Minibinder design against a Brumimicrobium polyisoprenoid-binding protein

The surface that this 79-residue binder covers on its target, a polyisoprenoid-binding protein from Brumimicrobium, consists mainly of loops and neighbouring strand residues, with a helix to one side. All structures and binding outcomes here come from computer prediction, and none has been measured experimentally.

Target sequence: MSKILSLFLFLAFFNQSIEAQTIDSKKSIVEFEVDNMYVNTVEGTFSGFSGEVKFDIKNLDQSRIDVCIDASSVNTDNQKRDDHLRTADFFHVEKYPEICFKSSRISKSSNTYSVEGNLSMHGVTKSVKIPMNFENKLLEGRIKVNRLDYKIGEDTSTITIGEEISIVIKCQLK

Starting binder: DDDDDEDNEFDLVFYYDKDDYLVKVVLKDKDGKEIAKNDDIDKKTKVNLKSVALKIAKELAEELGKKSVTIKVVVKYIN

Each design edits the reference, meaning the best binder so far, which is initially the starting sequence. Edits carry forward only when a design becomes the new reference.

1. Binder Ile41, in a loop, rests against target Val39. What does I41F do? Prediction: The edit is predicted to be harmful. Phe41 still meets Val39, and binder Val52 gains a contact there too, so the contacts do not explain the decline. A rigid aromatic ring may suit this spot less well than an aliphatic chain.

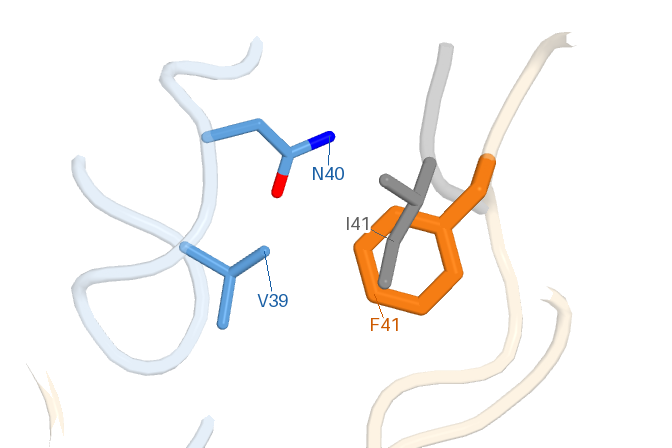
I41F beside target Val39 and Asn40, with the old side chain gray, the new one orange and target residues blue. Only one of the repeated predictions is pictured each time, with dashes for its possible hydrogen bonds; the discussion ignores those that don't recur across predictions.

2. Binder Ala36, in the third strand, touches target Met37 and Ile159, while Ile56, in the second helix, touches both of these and target Tyr38. How do A36I and I56L fare together? Prediction: Predicted affinity falls sharply. The binder can no longer be placed with confidence, so no new contacts can be described. Reshaping two side chains that share target partners may spoil their fit, but either edit could be responsible.

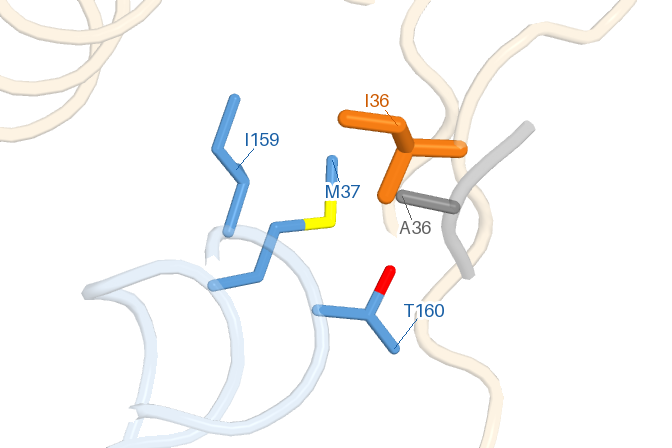
A36I with target Met37, Ile159 and Thr160.

3. What if binder Ala36, next to target Met37 and Ile159, takes the single edit A36H? Prediction: This is predicted to be harmless, with no clear gain. His36 keeps both contacts and hydrogen-bonds to target Thr160, but binder Val25 loses target Met37 and binder Leu27 loses target Ile159. These changes may offset each other, and the position evidently has room for more than alanine.

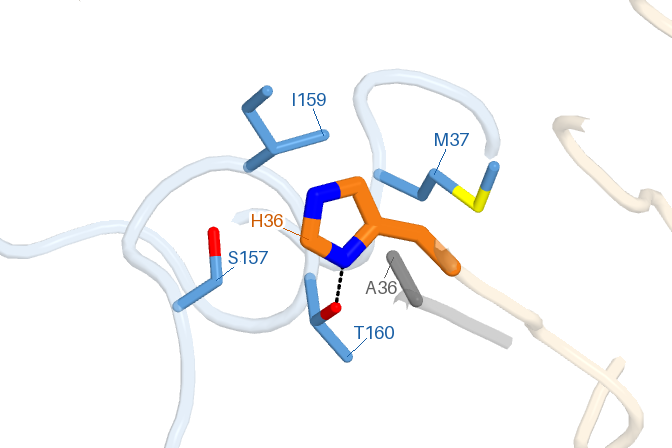
A36H with target Met37, Ser157, Ile159 and Thr160.

4. Binder loop residue Thr45 only grazes target Val39. Glu59, in the binder's second helix, hydrogen-bonds to target Tyr38, Thr158 and the Ile159 backbone, and lies against the last two residues. What follows from T45I with E59K? Prediction: Predicted affinity rises, and this design becomes the reference. Ile45 settles against target Val39 as binder Ile41 draws away. Lys59 gives up the hydrogen bonds, lies along target Tyr38 and Ile159, and forms a salt bridge with target Glu163. Both the nonpolar contact and the charge pairing could contribute.

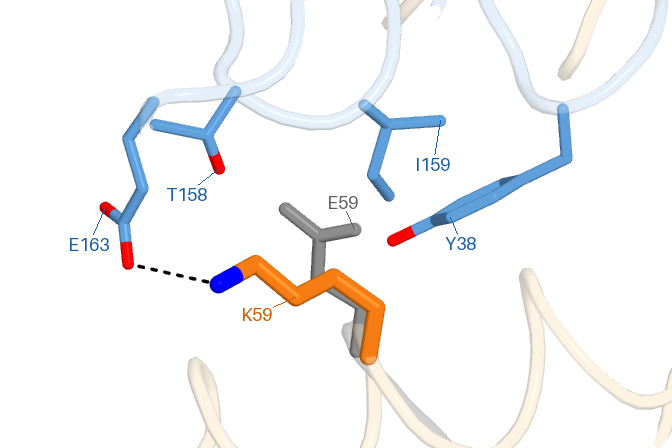
E59K with target Tyr38, Thr158, Ile159 and Glu163.

5. Binder Ile41 now only brushes target Val39 and Asn40. Does I41L make a difference? Prediction: Predicted affinity stays about level. Leu41 meets both residues more fully and binder Val52 reaches target Val39, while binder Leu27 loses target Ile159. This loop position seems to accept another aliphatic shape without benefiting from it.

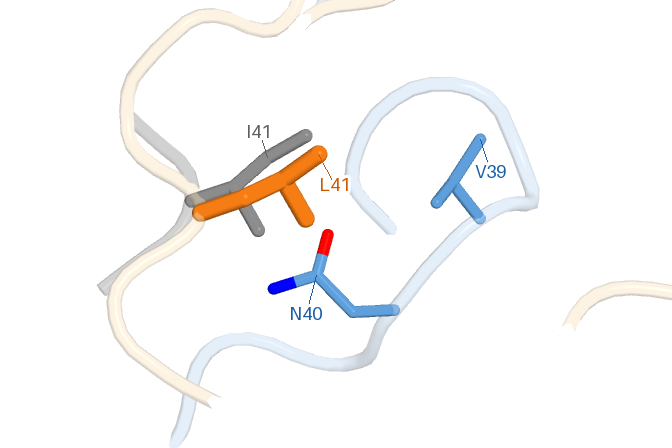
I41L beside target Val39 and Asn40.

6. Binder Lys37, in the third strand, hydrogen-bonds to target Thr160 through its backbone. What is the effect of K37N? Prediction: The swap is predicted to be harmless. Asn37 keeps the bond, probably because it needs no particular side chain. Contacts lost between binder Leu27 and target Ile159, and between binder Lys59 and target Tyr38, bring no evident penalty.

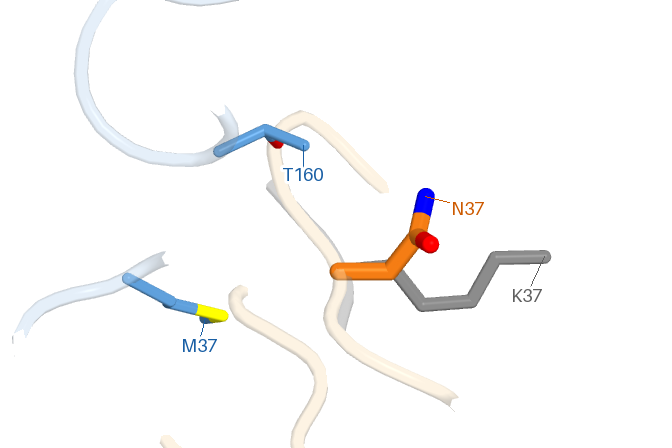
K37N near target Met37 and Thr160.

7. Binder loop residue Asp40 hydrogen-bonds to target Asn78 and forms a salt bridge with target Arg81, while Val52, in the second helix, leans on target Tyr38. How does D40N combined with V52S turn out? Prediction: The pair is expected to reduce affinity greatly. The binder's new Asn40 keeps the hydrogen bond but not the salt bridge, and Ser52 trades nonpolar packing for a hydrogen bond to the Tyr38 backbone. Binder Asn38 also loses its bond to the backbone of target Asn36. The lost charge, the lost packing or both may be to blame.

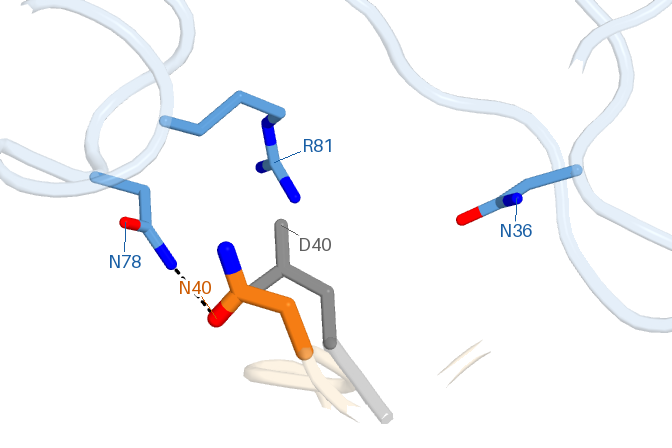
D40N with target Asn36, Asn78 and Arg81.

8. Binder Val52 sits against the target's Tyr38. What happens with V52I? Prediction: Predicted affinity hardly moves. Ile52 touches target Val39 as well as Tyr38, while binder Lys59 slips off Tyr38. Isoleucine preserves valine's branched, nonpolar character, which is probably what this site needs.

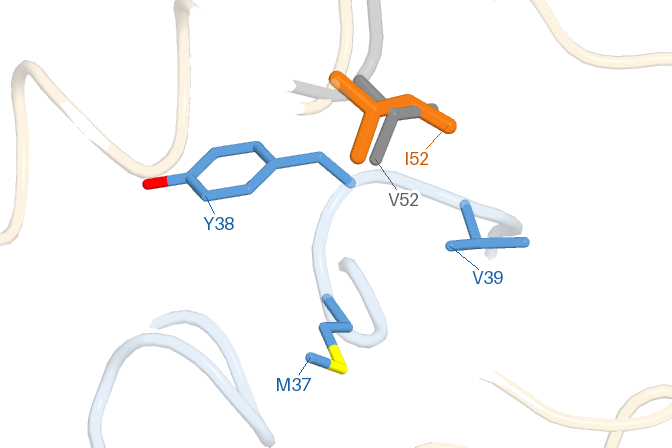
V52I with target Met37, Tyr38 and Val39.

9. And how does V52E affect that same contact between binder Val52 and target Tyr38? Prediction: It is predicted to be very harmful. Glu52 still lies against Tyr38, and binder Leu27 loses target Ile159, but that loss also occurs in harmless designs. A likelier cause is the cost of holding a charged group, partly away from water, on a nonpolar patch.

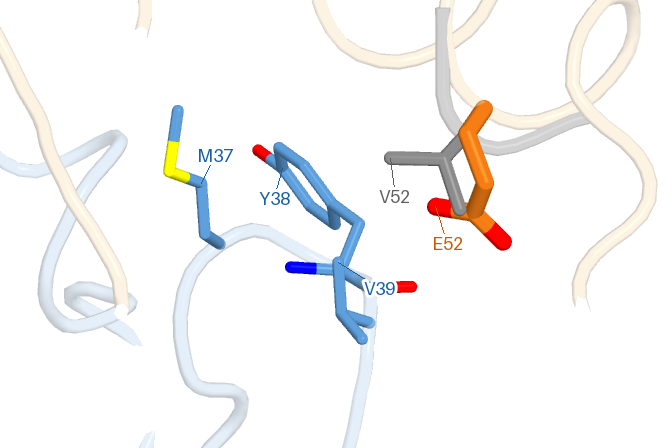
V52E with target Met37, Tyr38 and Val39.

10. Binder loop residues Asp40 and Asp42 both form salt bridges with target Arg81, and Asp40 also hydrogen-bonds to target Asn78. What comes of D40W plus D42W? Prediction: Predicted affinity falls steeply. Trp40 only skims Arg81, and Trp42 finds no lasting partner. Binder Val52 gains target Val39, while binder Leu27 and Lys59 lose target Ile159 and Tyr38, respectively. Bulky neutral rings seem poor replacements for acids facing an arginine, though the two edits cannot be judged separately.

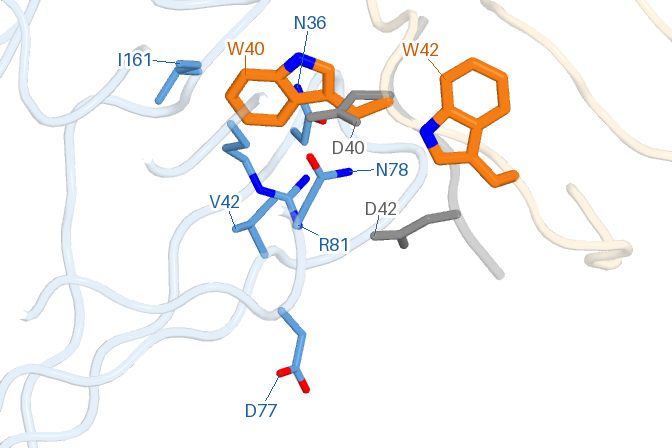
D40W and D42W with target residues including Asp77, Asn78 and Arg81.

11. Binder Val26, in the second strand, makes only glancing contact with target Met37, and binder Lys37 has its backbone bond to target Thr160. What do V26Y and K37A do together? Prediction: They are predicted to be harmless. Tyr26 remains marginal and Ala37 keeps the bond, although binder Leu27 loses target Ile159. Neither side chain appears to contribute much to the interface.

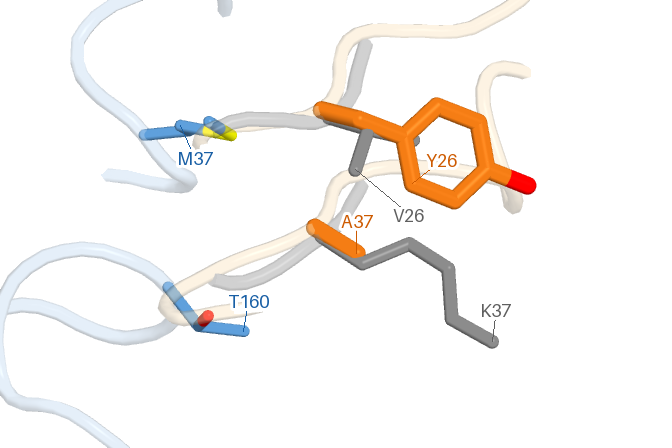
K37A and V26Y near target Met37 and Thr160.

12. With binder Val52 resting on target Tyr38, where does V52A lead? Prediction: The edit is expected to reduce affinity. Ala52 scarcely reaches target Tyr38 or Val39. Given the isoleucine and glutamate results, the position probably needs both nonpolar character and enough bulk to span the gap.

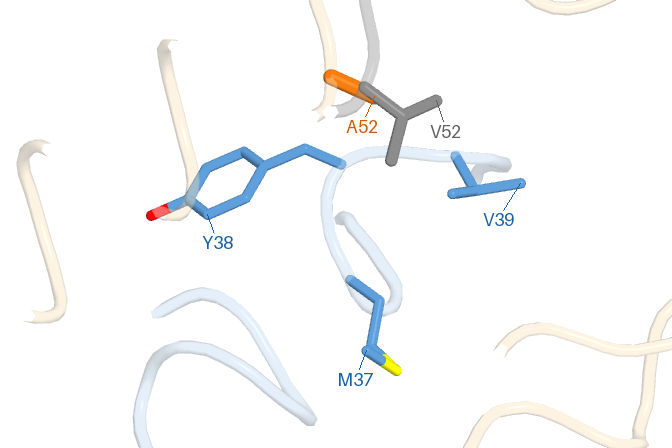
V52A with target Met37, Tyr38 and Val39.

13. Binder Val26 just brushes target Met37, and binder Ile45 lies against target Val39. What is the result of V26I with I45T? Prediction: Predicted affinity is roughly unchanged. Ile26 stays peripheral, and as Thr45 withdraws from Val39, binder Ile41 resumes contact with it. The two loop positions may cover for each other. This hints that E59K mattered more in design 4, although the accompanying V26I leaves that unproven.

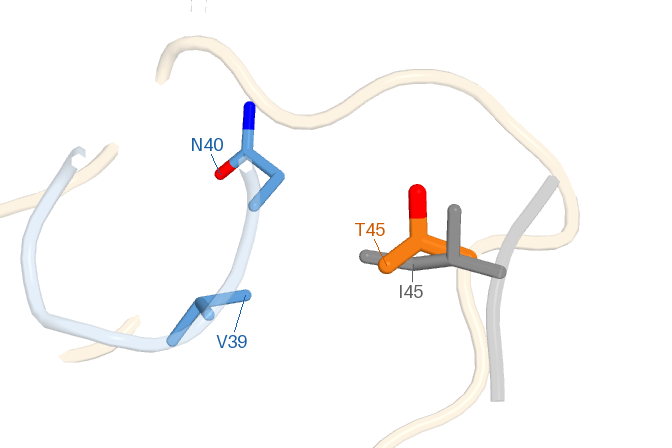
I45T beside target Val39 and Asn40.

14. Binder loop residue Asn38 hydrogen-bonds to target Asn36, including its backbone, and to target Asn40, and it lies against target Asn36 and Met37. How does N38S perform? Prediction: It is expected to enhance affinity, and this design becomes the reference. Ser38 keeps only the Met37 contact, and binder Leu27 loses target Ile159. However, binder Asp39 gains a backbone hydrogen bond to target Asn36 and a salt bridge with target Arg81, and binder Asp40 gains a backbone hydrogen bond to Arg81. The smaller side chain may let the acidic loop settle into a better position.

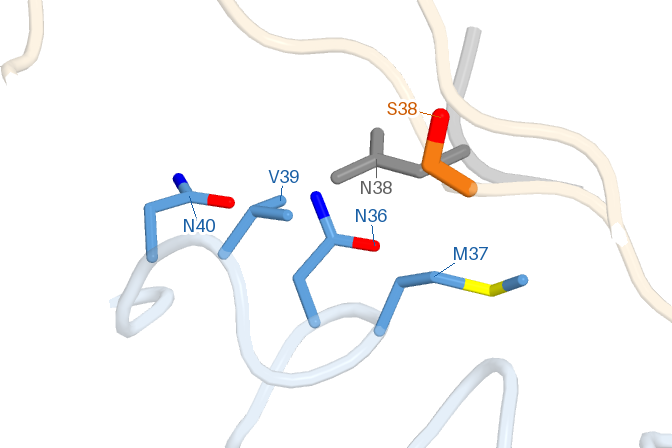
N38S with target Asn36, Met37, Val39 and Asn40.

15. Binder loop residue Asp31 has no persistent target partner, and binder Lys37 bonds to target Thr160 through its backbone. Do D31N and K37S shift the outcome? Prediction: Predicted affinity holds about steady. Asn31 remains unengaged and Ser37 keeps the bond, again suggesting that the main chain does the work at position 37.

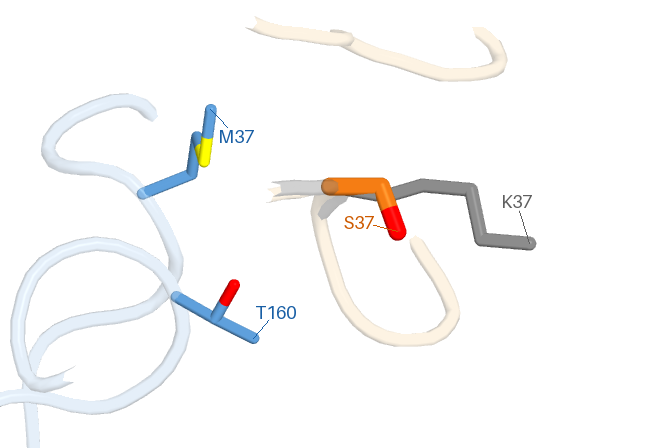
K37S near target Met37 and Thr160.

16. Binder Glu62, in the second helix, makes no regular contact with the target. What does the charge reversal E62K bring? Prediction: It is predicted to be harmless, without a gain. Lys62 finds no partner either. Unlike position 59, this site seems too far from the target for its charge to count.

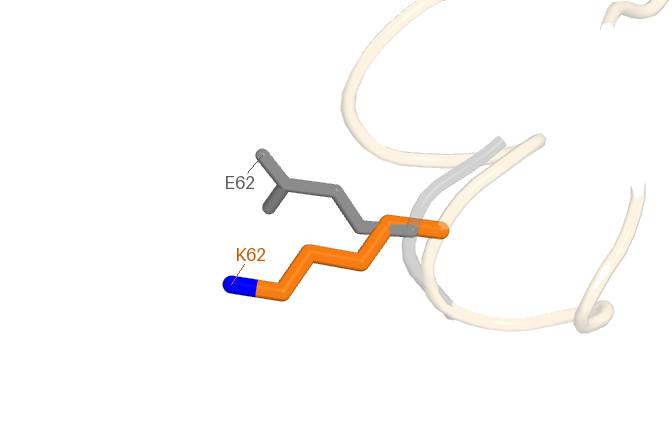
E62K, with no target residue close enough to be drawn.

The best binder overall is design 14, which carries N38S, T45I and E59K. It has a confidently modelled interface and higher predicted affinity than the starting binder.

Final binder: DDDDDEDNEFDLVFYYDKDDYLVKVVLKDKDGKEIAKSDDIDKKIKVNLKSVALKIAKKLAEELGKKSVTIKVVVKYIN

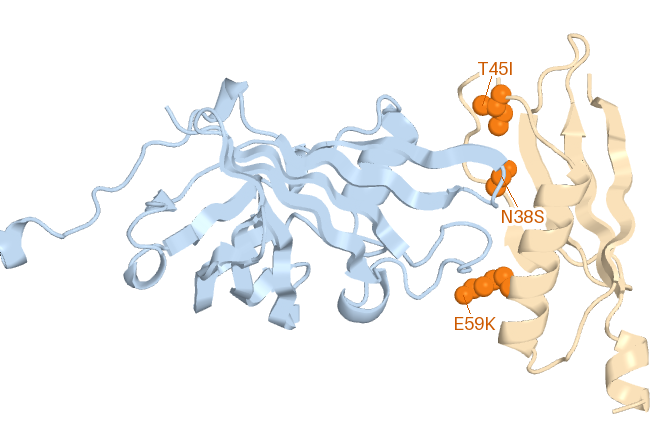
The final complex, with the target pale blue, the binder pale orange and side chains that differ from the start as orange spheres.

The predictions favor nonpolar cover for target Met37, Tyr38, Val39 and Ile159, supplied by binder residues such as Val25, Ala36, Val52, Ile56 and Leu60. Binder position 52 does best with valine or isoleucine, and an aliphatic side chain at 41 or 45 can cover target Val39. Around this patch, they favor a small serine at binder position 38, aspartates at 39, 40 and 42 facing target Asn78 and Arg81, and probably lysine at 59 to pair with target Glu163. Binder position 37 contributes its backbone and accepts varied side chains, while 26, 31 and 62 tolerate the changes tried.

The predictions argue against alanine or glutamate at binder position 52 and phenylalanine at 41. They also disfavor A36I with I56L, D40N with V52S, and tryptophans at both 40 and 42, although these edits are tested only in pairs.